# Mutating a nanobody against Streptococcus PduH

The surface that this nanobody covers on PduH, a protein from Streptococcus, consists mostly of loops, with contributions from strands and a helix. It presents aromatic and aliphatic side chains among polar and positively charged ones.

Target sequence, possibly a single domain of the protein: MTIQLSNKPKIIFYIPKDSETTVFDQVGFGIEEEGIPFEYIQAESVEDVVLTAHRASHESSLLVGIAANKHDIVLHYRNLPKEKYVYRIKQYDGVGNRELRLLGTNAARLVKGVPFNTSSIFDVTF

Starting nanobody (VHH) sequence: QVQLQESGGGLVQAGGSLRLSCAASGSNLLNGNFGWYRQAPGKQREFVAISLLDHESYAGSVKGRFTISRDNAKNTVYLQMNSLEPEDTAVYYCNVNHGGQEYWGQGTQVTVSA

In silico complex, binder last:
Amino acid sequence: MTIQLSNKPKIIFYIPKDSETTVFDQVGFGIEEEGIPFEYIQAESVEDVVLTAHRASHESSLLVGIAANKHDIVLHYRNLPKEKYVYRIKQYDGVGNRELRLLGTNAARLVKGVPFNTSSIFDVTF
Amino acid sequence: QVQLQESGGGLVQAGGSLRLSCAASGSNLLNGNFGWYRQAPGKQREFVAISLLDHESYAGSVKGRFTISRDNAKNTVYLQMNSLEPEDTAVYYCNVNHGGQEYWGQGTQVTVSA
Repeated sequence: MTIQLSNKPKIIFYIPKDSETTVFDQVGFGIEEEGIPFEYIQAESVEDVVLTAHRASHESSLLVGIAANKHDIVLHYRNLPKEKYVYRIKQYDGVGNRELRLLGTNAARLVKGVPFNTSSIFDVTF
Repeated sequence: QVQLQESGGGLVQAGGSLRLSCAASGSNLLNGNFGWYRQAPGKQREFVAISLLDHESYAGSVKGRFTISRDNAKNTVYLQMNSLEPEDTAVYYCNVNHGGQEYWGQGTQVTVSA
């Protein structure tokens, strides 16, 4: 039997192939601490981080996608237009662990449909 | 099981107003993420407005004229449409997503005459 019947719901998180996943550990911890599974997908390049996050949200059965390039992390949602992301952290290498974890918390809260924990470092389009 | 029923469409003159309603039955999904979309004949369905509980976003063509809202007591979401233009003519659909489950209504026709 070769039919895959156990593809679990998860948030999809695109990262650059040459990035260490440990850079994103705090985001992952935030997601998992809210009880939502996620998966990294390493991509050859993440040229348009907003578009890549939106694509991730379409590939996620939980309708939530995250992408990072070398500078920024974007949280996106399937039912938004490509250009209208939920949150963006610009220059995440200068951002503390608390804020990185909070982005992950908010990705999971977006799945749950509950209020976000906001931060002044999150860039928005709304 | 969840069902969404839109209402409030109709014929209106340019410059007029309509309020669309989307009543949810089956379970309380208004804690979820919901939105309004529209489709004109021969065109692809397009985004109009979305509510992510704490955040609202609008298509550029409707921003400032349309307002999304909800009434939890009635398990209903609304789209208030002001300053209507003929280009707003379309079938309007509501959509809700809760925990990865997505639901669509059947749509309501809005026709804006010059």

Residues are numbered sequentially along each chain, not by an antibody convention. All structures and effects on binding are computed, and none has been tested by experiment. Each step mutates the best design so far and is judged against it.

## Step 1: I50F and E102T

Engineered into the starting nanobody, I50F and E102T are predicted to loosen binding greatly. Originally, I50 in CDR2 rests against target Y77, N79 and L80, while E102 in CDR3 forms a salt bridge with target R78 and a hydrogen bond with N79. The variant cannot be placed reliably on the target. Phenylalanine may crowd the interface and threonine lacks the charge, but their effects cannot be separated. Both are discarded.

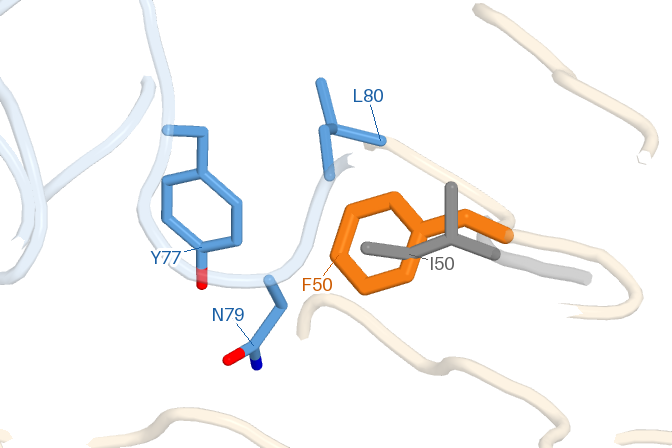
I50F beside target Y77, N79 and L80, with the old side chain in gray, the new one in orange and target residues in blue. These views use one predicted model apiece and draw its polar contacts as dashes; the text follows the consensus of the predictions, so the two can differ.

## Step 2: I50K

With I50K, predicted affinity falls sharply. Again, no dependable model of the complex emerges. Lysine brings a charge to a site beside the target's Y77 ring and L80, and burying it there is probably costly. Isoleucine stays.

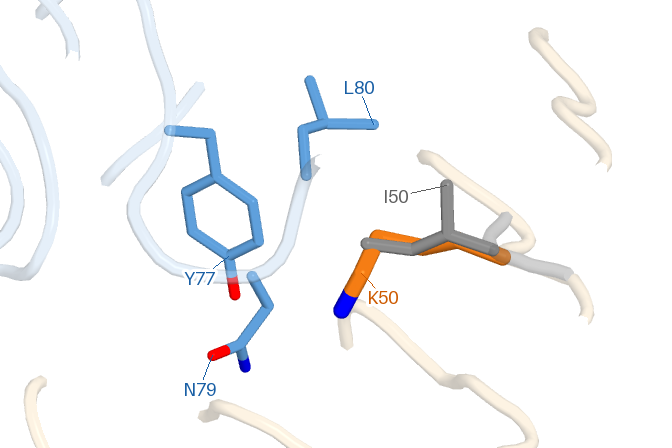
I50K, laid onto the earlier design's pose, with target Y77, N79 and L80.

## Step 3: N97A

Against PduH, N97A makes for a much better predicted binder. The CDR3 asparagine lies against target L63 and Y77 and hydrogen-bonds to the tyrosine, whereas alanine only grazes them. Meanwhile, binder G32 gains a backbone-to-backbone hydrogen bond with target G113. The smaller residue may let the loops settle more closely, or spare the cost of stripping water from an amide. N97A is carried forward.

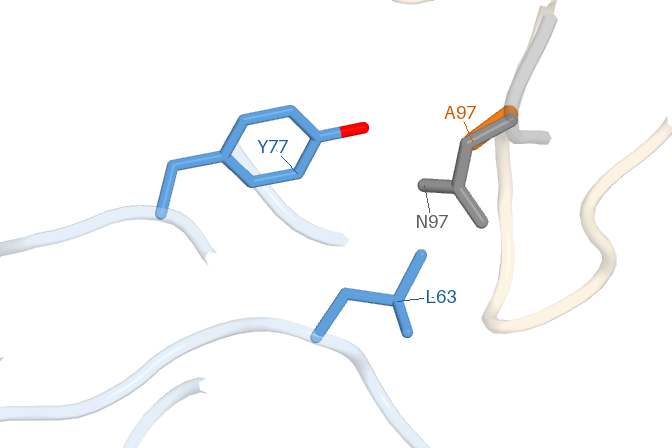
N97A with target L63 and Y77.

## Step 4: G32A and Y58S

Relative to the best design so far, G32A with Y58S weakens the modeled association. Binder position 32 in CDR1 loses its backbone bond to target G113, and position 58 in CDR2 loses its backbone bond to target K84. Binder S57 gains contact with target F126, but binder L52 parts from target F116. Side-chain changes can evidently disturb backbone bonds, perhaps by shifting a loop. Neither mutation is kept.

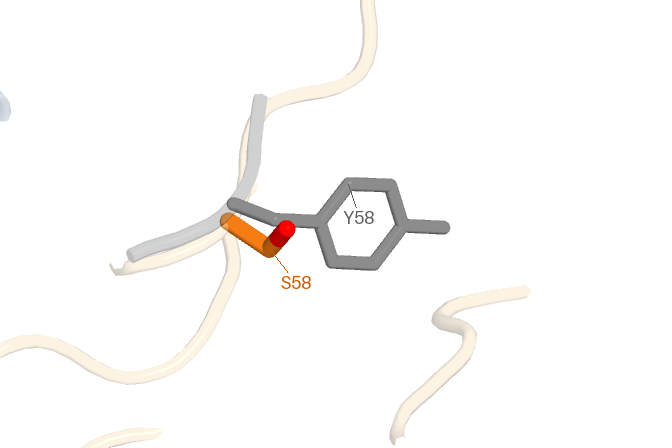
Y58S, with no target residue near enough to be drawn.

## Step 5: G99P

When G99P is introduced, predicted binding is greatly weakened. G99 in CDR3 forms a backbone hydrogen bond with target V111, which proline replaces with simple contact. Proline has no amide hydrogen to donate and restricts the backbone, either of which could explain the loss. The binder's G32 bond to target G113 and its L52 contact with F116 also disappear. Glycine is retained.

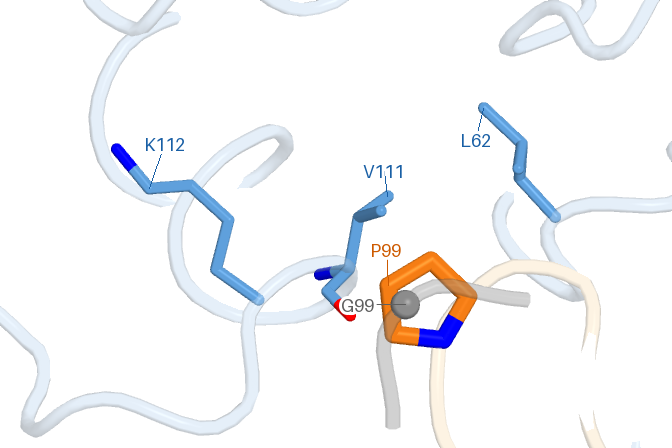
G99P with target L62, V111 and K112.

## Step 6: N33H and S57F

The pair N33H and S57F yields a gain in predicted binding. In CDR1, H33 preserves the asparagine's contact with target Y77 and its hydrogen bond to the L110 backbone, while packing more closely against L110. In CDR2, F57 lies against target L80, K84, T125 and F126, a patch that serine hardly reaches.

Elsewhere, binder N31 meets target G113 and binder H98 bonds to the target K112 backbone, although the G32 bond and the contact of L52 with F116 are lost. Covering more nonpolar surface plausibly outweighs those losses. Both mutations are carried forward, with their individual shares unknown.

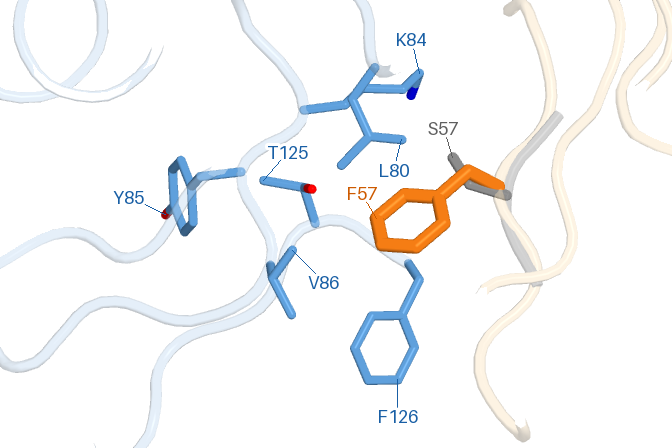
S57F with target L80, K84, Y85, V86, T125 and F126.

## Step 7: N95A and E102Q

Together, N95A and E102Q are predicted to loosen binding substantially. Both CDR3 residues originally hydrogen-bond to target N79. A95 makes no lasting contact. Q102 keeps its bond and touches target L63, but the neutral amide cannot form the salt bridge with R78. Either polar loss could be responsible, and the pair is discarded.

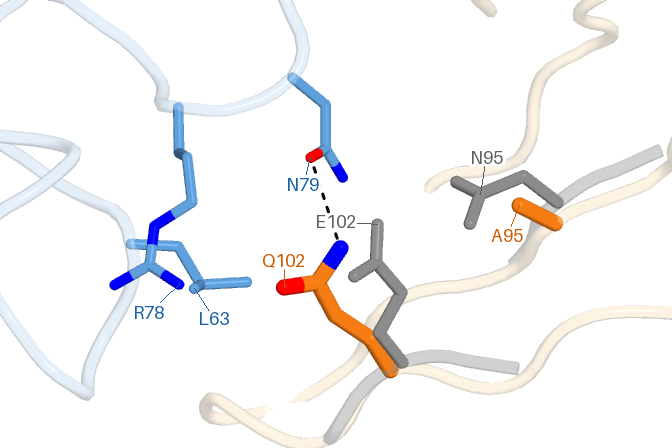
E102Q and N95A with target L63, R78 and N79.

## Step 8: H55L

With H55L, predicted affinity is maintained. The CDR2 histidine hydrogen-bonds to target Y87 and nestles among Y87, F116 and F126. Leucine keeps only the phenylalanine contacts, suggesting that nonpolar packing can suffice here without the hydrogen bond. Since nothing is gained, H55 stays.

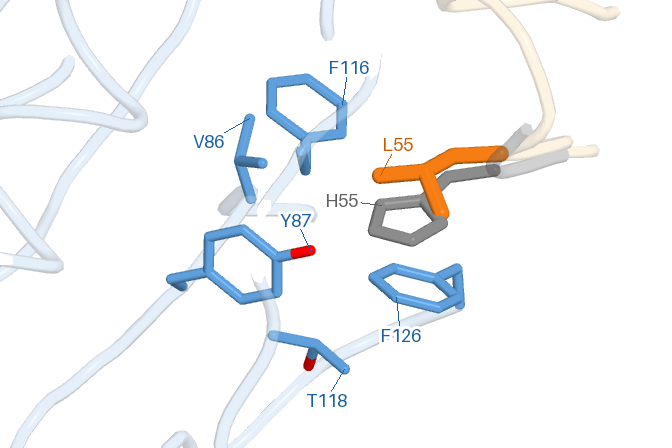
H55L with target V86, Y87, F116, T118 and F126.

## Step 9: I50S and L53Y

I50S with L53Y makes for a worse predicted binder. Serine gives up the isoleucine's contacts with target Y77 and N79 and only brushes L80. In CDR2, Y53 covers target V114 and P115, where leucine covers G113, V114 and F116. New contacts from binder F47 to target L80 and from binder F57 to target V86 do not compensate. Serine may underfill its site, though the tyrosine could also contribute. Both are dropped.

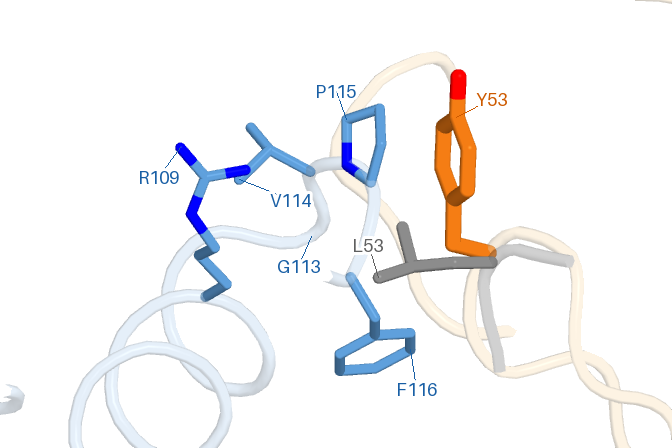
L53Y with target R109, G113, V114, P115 and F116.

## Step 10: L52M and H55D

Relative to the best design so far, L52M with H55D markedly weakens the modeled association. M52 in CDR2 touches the same target residues as leucine: Y77, L80 and L110. D55, however, loses target Y87 and F116 and keeps only F126, while binder F57 and Y58 both lose their hold on target K84. Since leucine is tolerated at position 55, a charge among the aromatic rings is a plausible cause, although methionine is not cleared. Neither is kept.

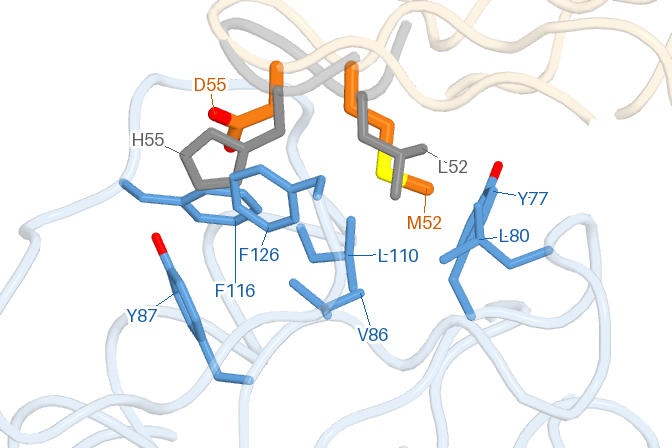
H55D and L52M with target Y77, L80, V86, Y87, L110, F116 and F126.

## Step 11: H33Y and L53G

When H33Y and L53G are introduced, predicted binding is much weaker. Y33 still touches target Y77 but loses both the packing and the backbone hydrogen bond at L110. G53 has no side chain to cover target G113, V114 and F116. Binder N31, I50 and Y58 also lose contacts, suggesting that the disturbance spreads across the interface. The pair is discarded.

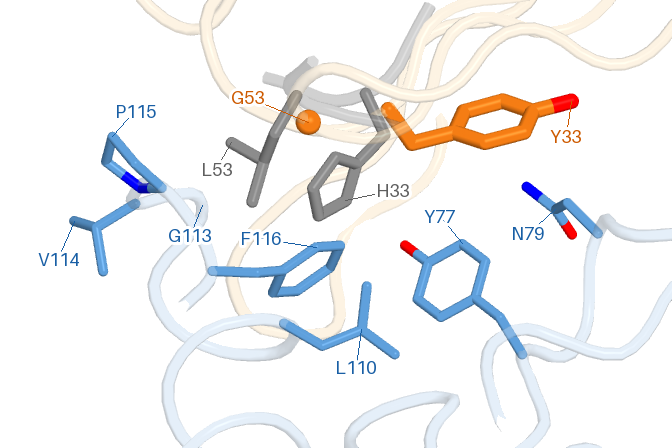
H33Y and L53G with target Y77, N79, L110, G113, V114, P115 and F116.

## Step 12: H98R

H98R makes no appreciable difference to predicted complex formation. The CDR3 histidine bonds to the backbone of target K112, whereas arginine only skims V111 and K112. Binder F47 gains contact with target L80, and binder N31 loses target G113. The histidine's bond appears dispensable, but arginine offers no advantage, so H98 remains.

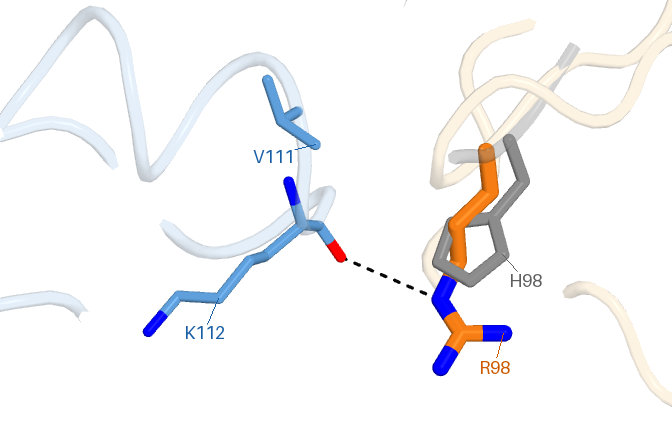
H98R with target V111 and K112.

## Step 13: N95S and G100Y

Engineered into the best design so far, N95S and G100Y are predicted to loosen binding. S95 no longer bonds to target N79. Y100 in CDR3 reaches target P9 and L62, extending the glycine's marginal contact, but binder H98 and G99 lose their bonds to the target backbone at K112 and V111. Serine may be too short, and the large ring may displace the loop. Both are set aside.

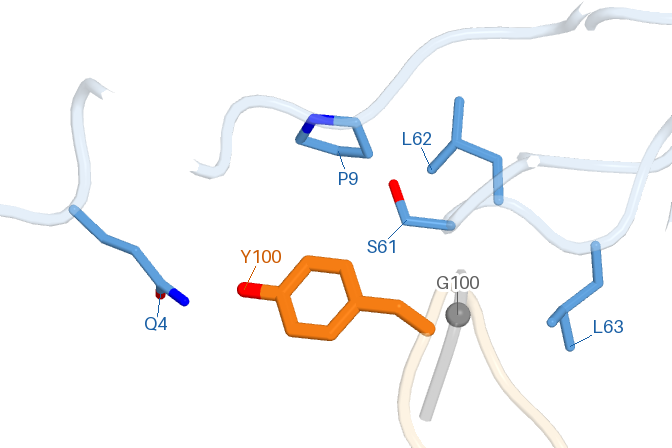
G100Y with target Q4, P9, S61, L62 and L63.

## Step 14: F57P

With F57P, predicted affinity declines. Proline retains target L80 and F126 but loses the phenylalanine's contacts with K84 and T125, and binder N31 slips off target G113. This single mutation supports a role for the large ring at position 57, although proline may also distort the backbone. F57 stays.

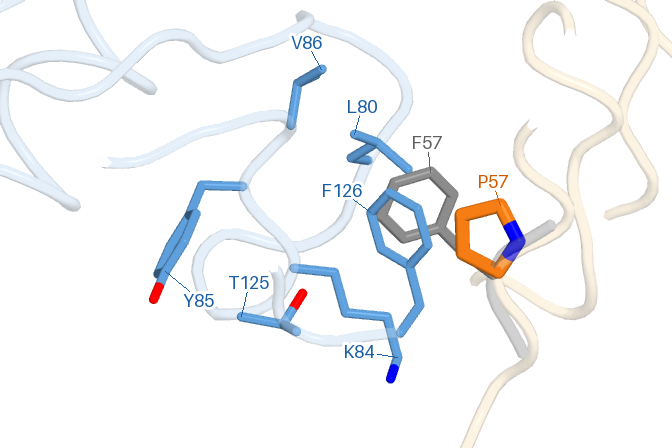
F57P with target L80, K84, Y85, V86, T125 and F126.

## Step 15: L52F and E102D

L52F with E102D makes for a far worse predicted binder. F52 adds target V86 and F116 to the leucine's partners, and binder D54 gains contact with target P115 and a bond to the F116 backbone. D102 keeps the salt bridge with target R78 but loses N79, and binder H55 no longer rests against target Y87. These largely favorable-looking changes do not readily explain so large a decline, though the added ring may strain the fit. The pair is dropped.

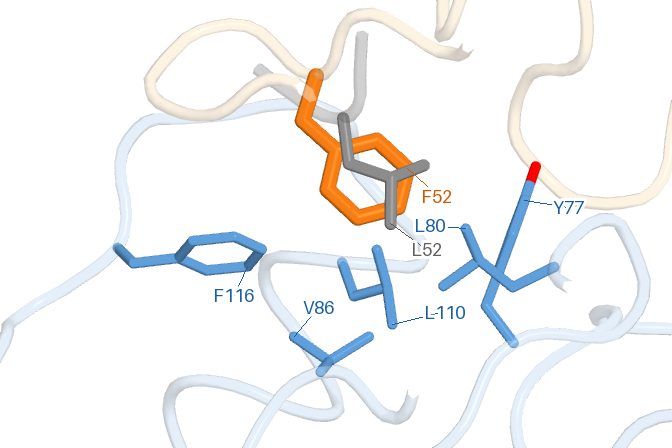
L52F with target Y77, L80, V86, L110 and F116.

## Step 16: D54G and Y58L

Relative to the best design so far, D54G with Y58L weakens the modeled association. D54 in CDR2 has only slight contact with target F116, and glycine has none that persists. L58 loses the backbone bond to target K84, as S58 does in step 4. Binder H55 also detaches from target Y87, and binder N31 from G113. The original residues may help hold CDR2 in shape, and both are retained.

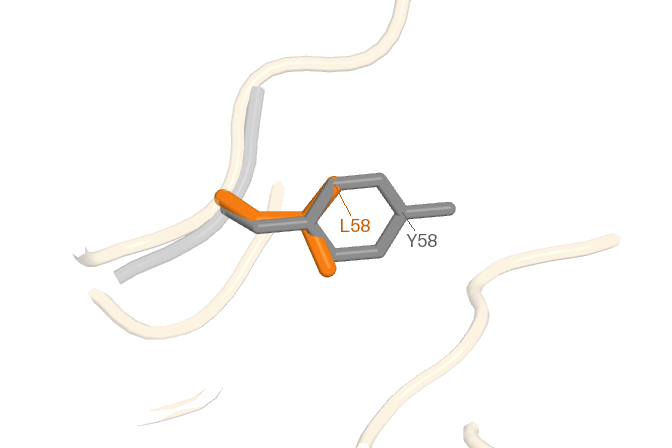
Y58L, with no target residue within drawing range.

## Step 17: H33Y and L52A

When H33Y and L52A are introduced, predicted binding is severely weakened. Binder H33 and L52 both lie against target Y77 and L110, and the variant has no trustworthy bound arrangement. Alanine probably leaves a cavity, while tyrosine may again disrupt the bond to the L110 backbone. H33Y is never tested alone, so its share is uncertain. Neither mutation is kept.

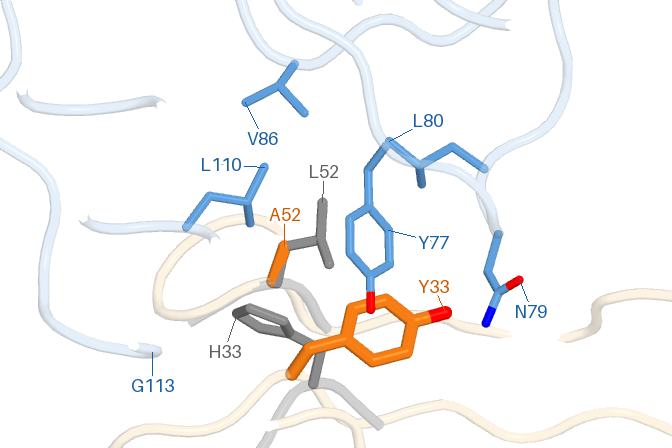
H33Y and L52A with target Y77, N79, L80, V86, L110 and G113.

## Step 18: G32Y and G100A

The pair G32Y and G100A brings a gain in predicted binding. Binder position 32 makes no persistent target contact before or after, and A100, like glycine, only grazes target S61 and L62. Their neighbors do change: N31 gains a hydrogen bond to the target G113 backbone, and H98 packs against target K112. Replacing flexible glycines may steady these particular loop shapes, though step 4 cautions against generalizing. Both are carried forward, and neither can be credited alone.

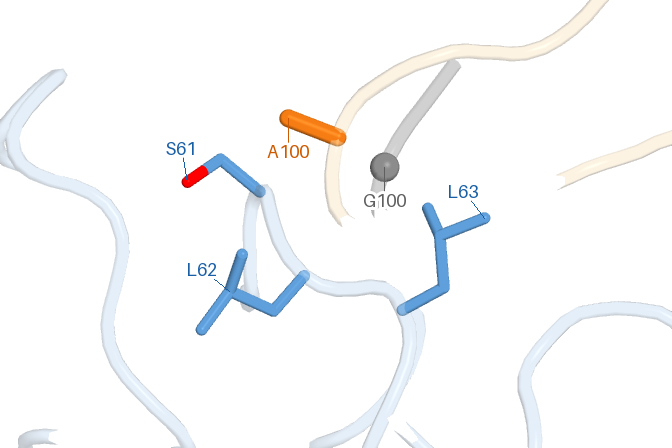
G100A with target S61, L62 and L63.

## Step 19: E102D

Engineered into the best design so far, E102D is predicted to preserve binding. The shorter acid keeps both the salt bridge with target R78 and the hydrogen bond with N79, although binder H98 loses its packing against target K112. This tolerance points toward L52F as the main liability in step 15, with the caveat that the background differs. E102 stays.

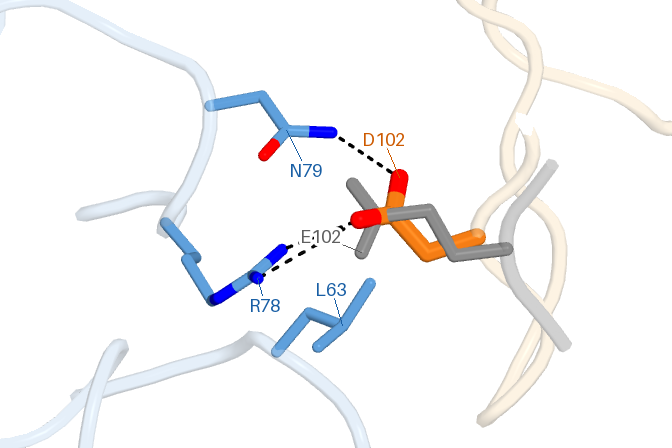
E102D with target L63, R78 and N79.

## The resulting design

The best design overall comes from step 18 and carries G32Y, N33H, S57F, N97A and G100A. It is predicted to bind far better than the starting nanobody, and its interface is modeled with confidence.

Final sequence: QVQLQESGGGLVQAGGSLRLSCAASGSNLLNYHFGWYRQAPGKQREFVAISLLDHEFYAGSVKGRFTISRDNAKNTVYLQMNSLEPEDTAVYYCNVAHGAQEYWGQGTQVTVSA

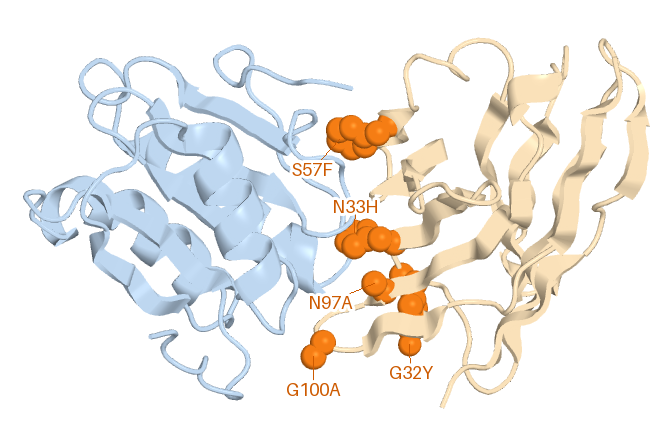
The whole final complex, with the target in pale blue, the binder in pale orange and side chains that differ from the start as orange spheres.

## What PduH asks of a binder

The predictions favor a closely fitted, largely nonpolar CDR2. Binder I50 and L52 suit the surface around target Y77, L80 and L110, and L53 covers G113, V114 and F116. Position 55 accepts histidine or leucine beside the target's aromatic rings, and phenylalanine at 57 spans L80, K84, T125 and F126. Framework F47 and Y37, never varied, contact target P81 and K84, and N79, respectively.

Around this core, the models favor an acid at binder position 102 for target R78, asparagine at 95 for N79, and a small alanine at 97. Binder N31, H33, Y58 and G99 bond to target G113, L110, K84 and V111, each through the backbone of one or both partners. The Y32 and A100 pair appears to help indirectly, and position 98 tolerates either histidine or arginine.

The clearest things to avoid are lysine at 50 and proline at 57 or 99. Paired mutations also argue, less directly, against a charge at 55, a neutral residue at 102, tyrosine at 33, replacing Y58, and much larger or smaller side chains at 50, 52 and 53. Throughout, the predictions favor side chains that fit the available space over those that merely touch more of the target.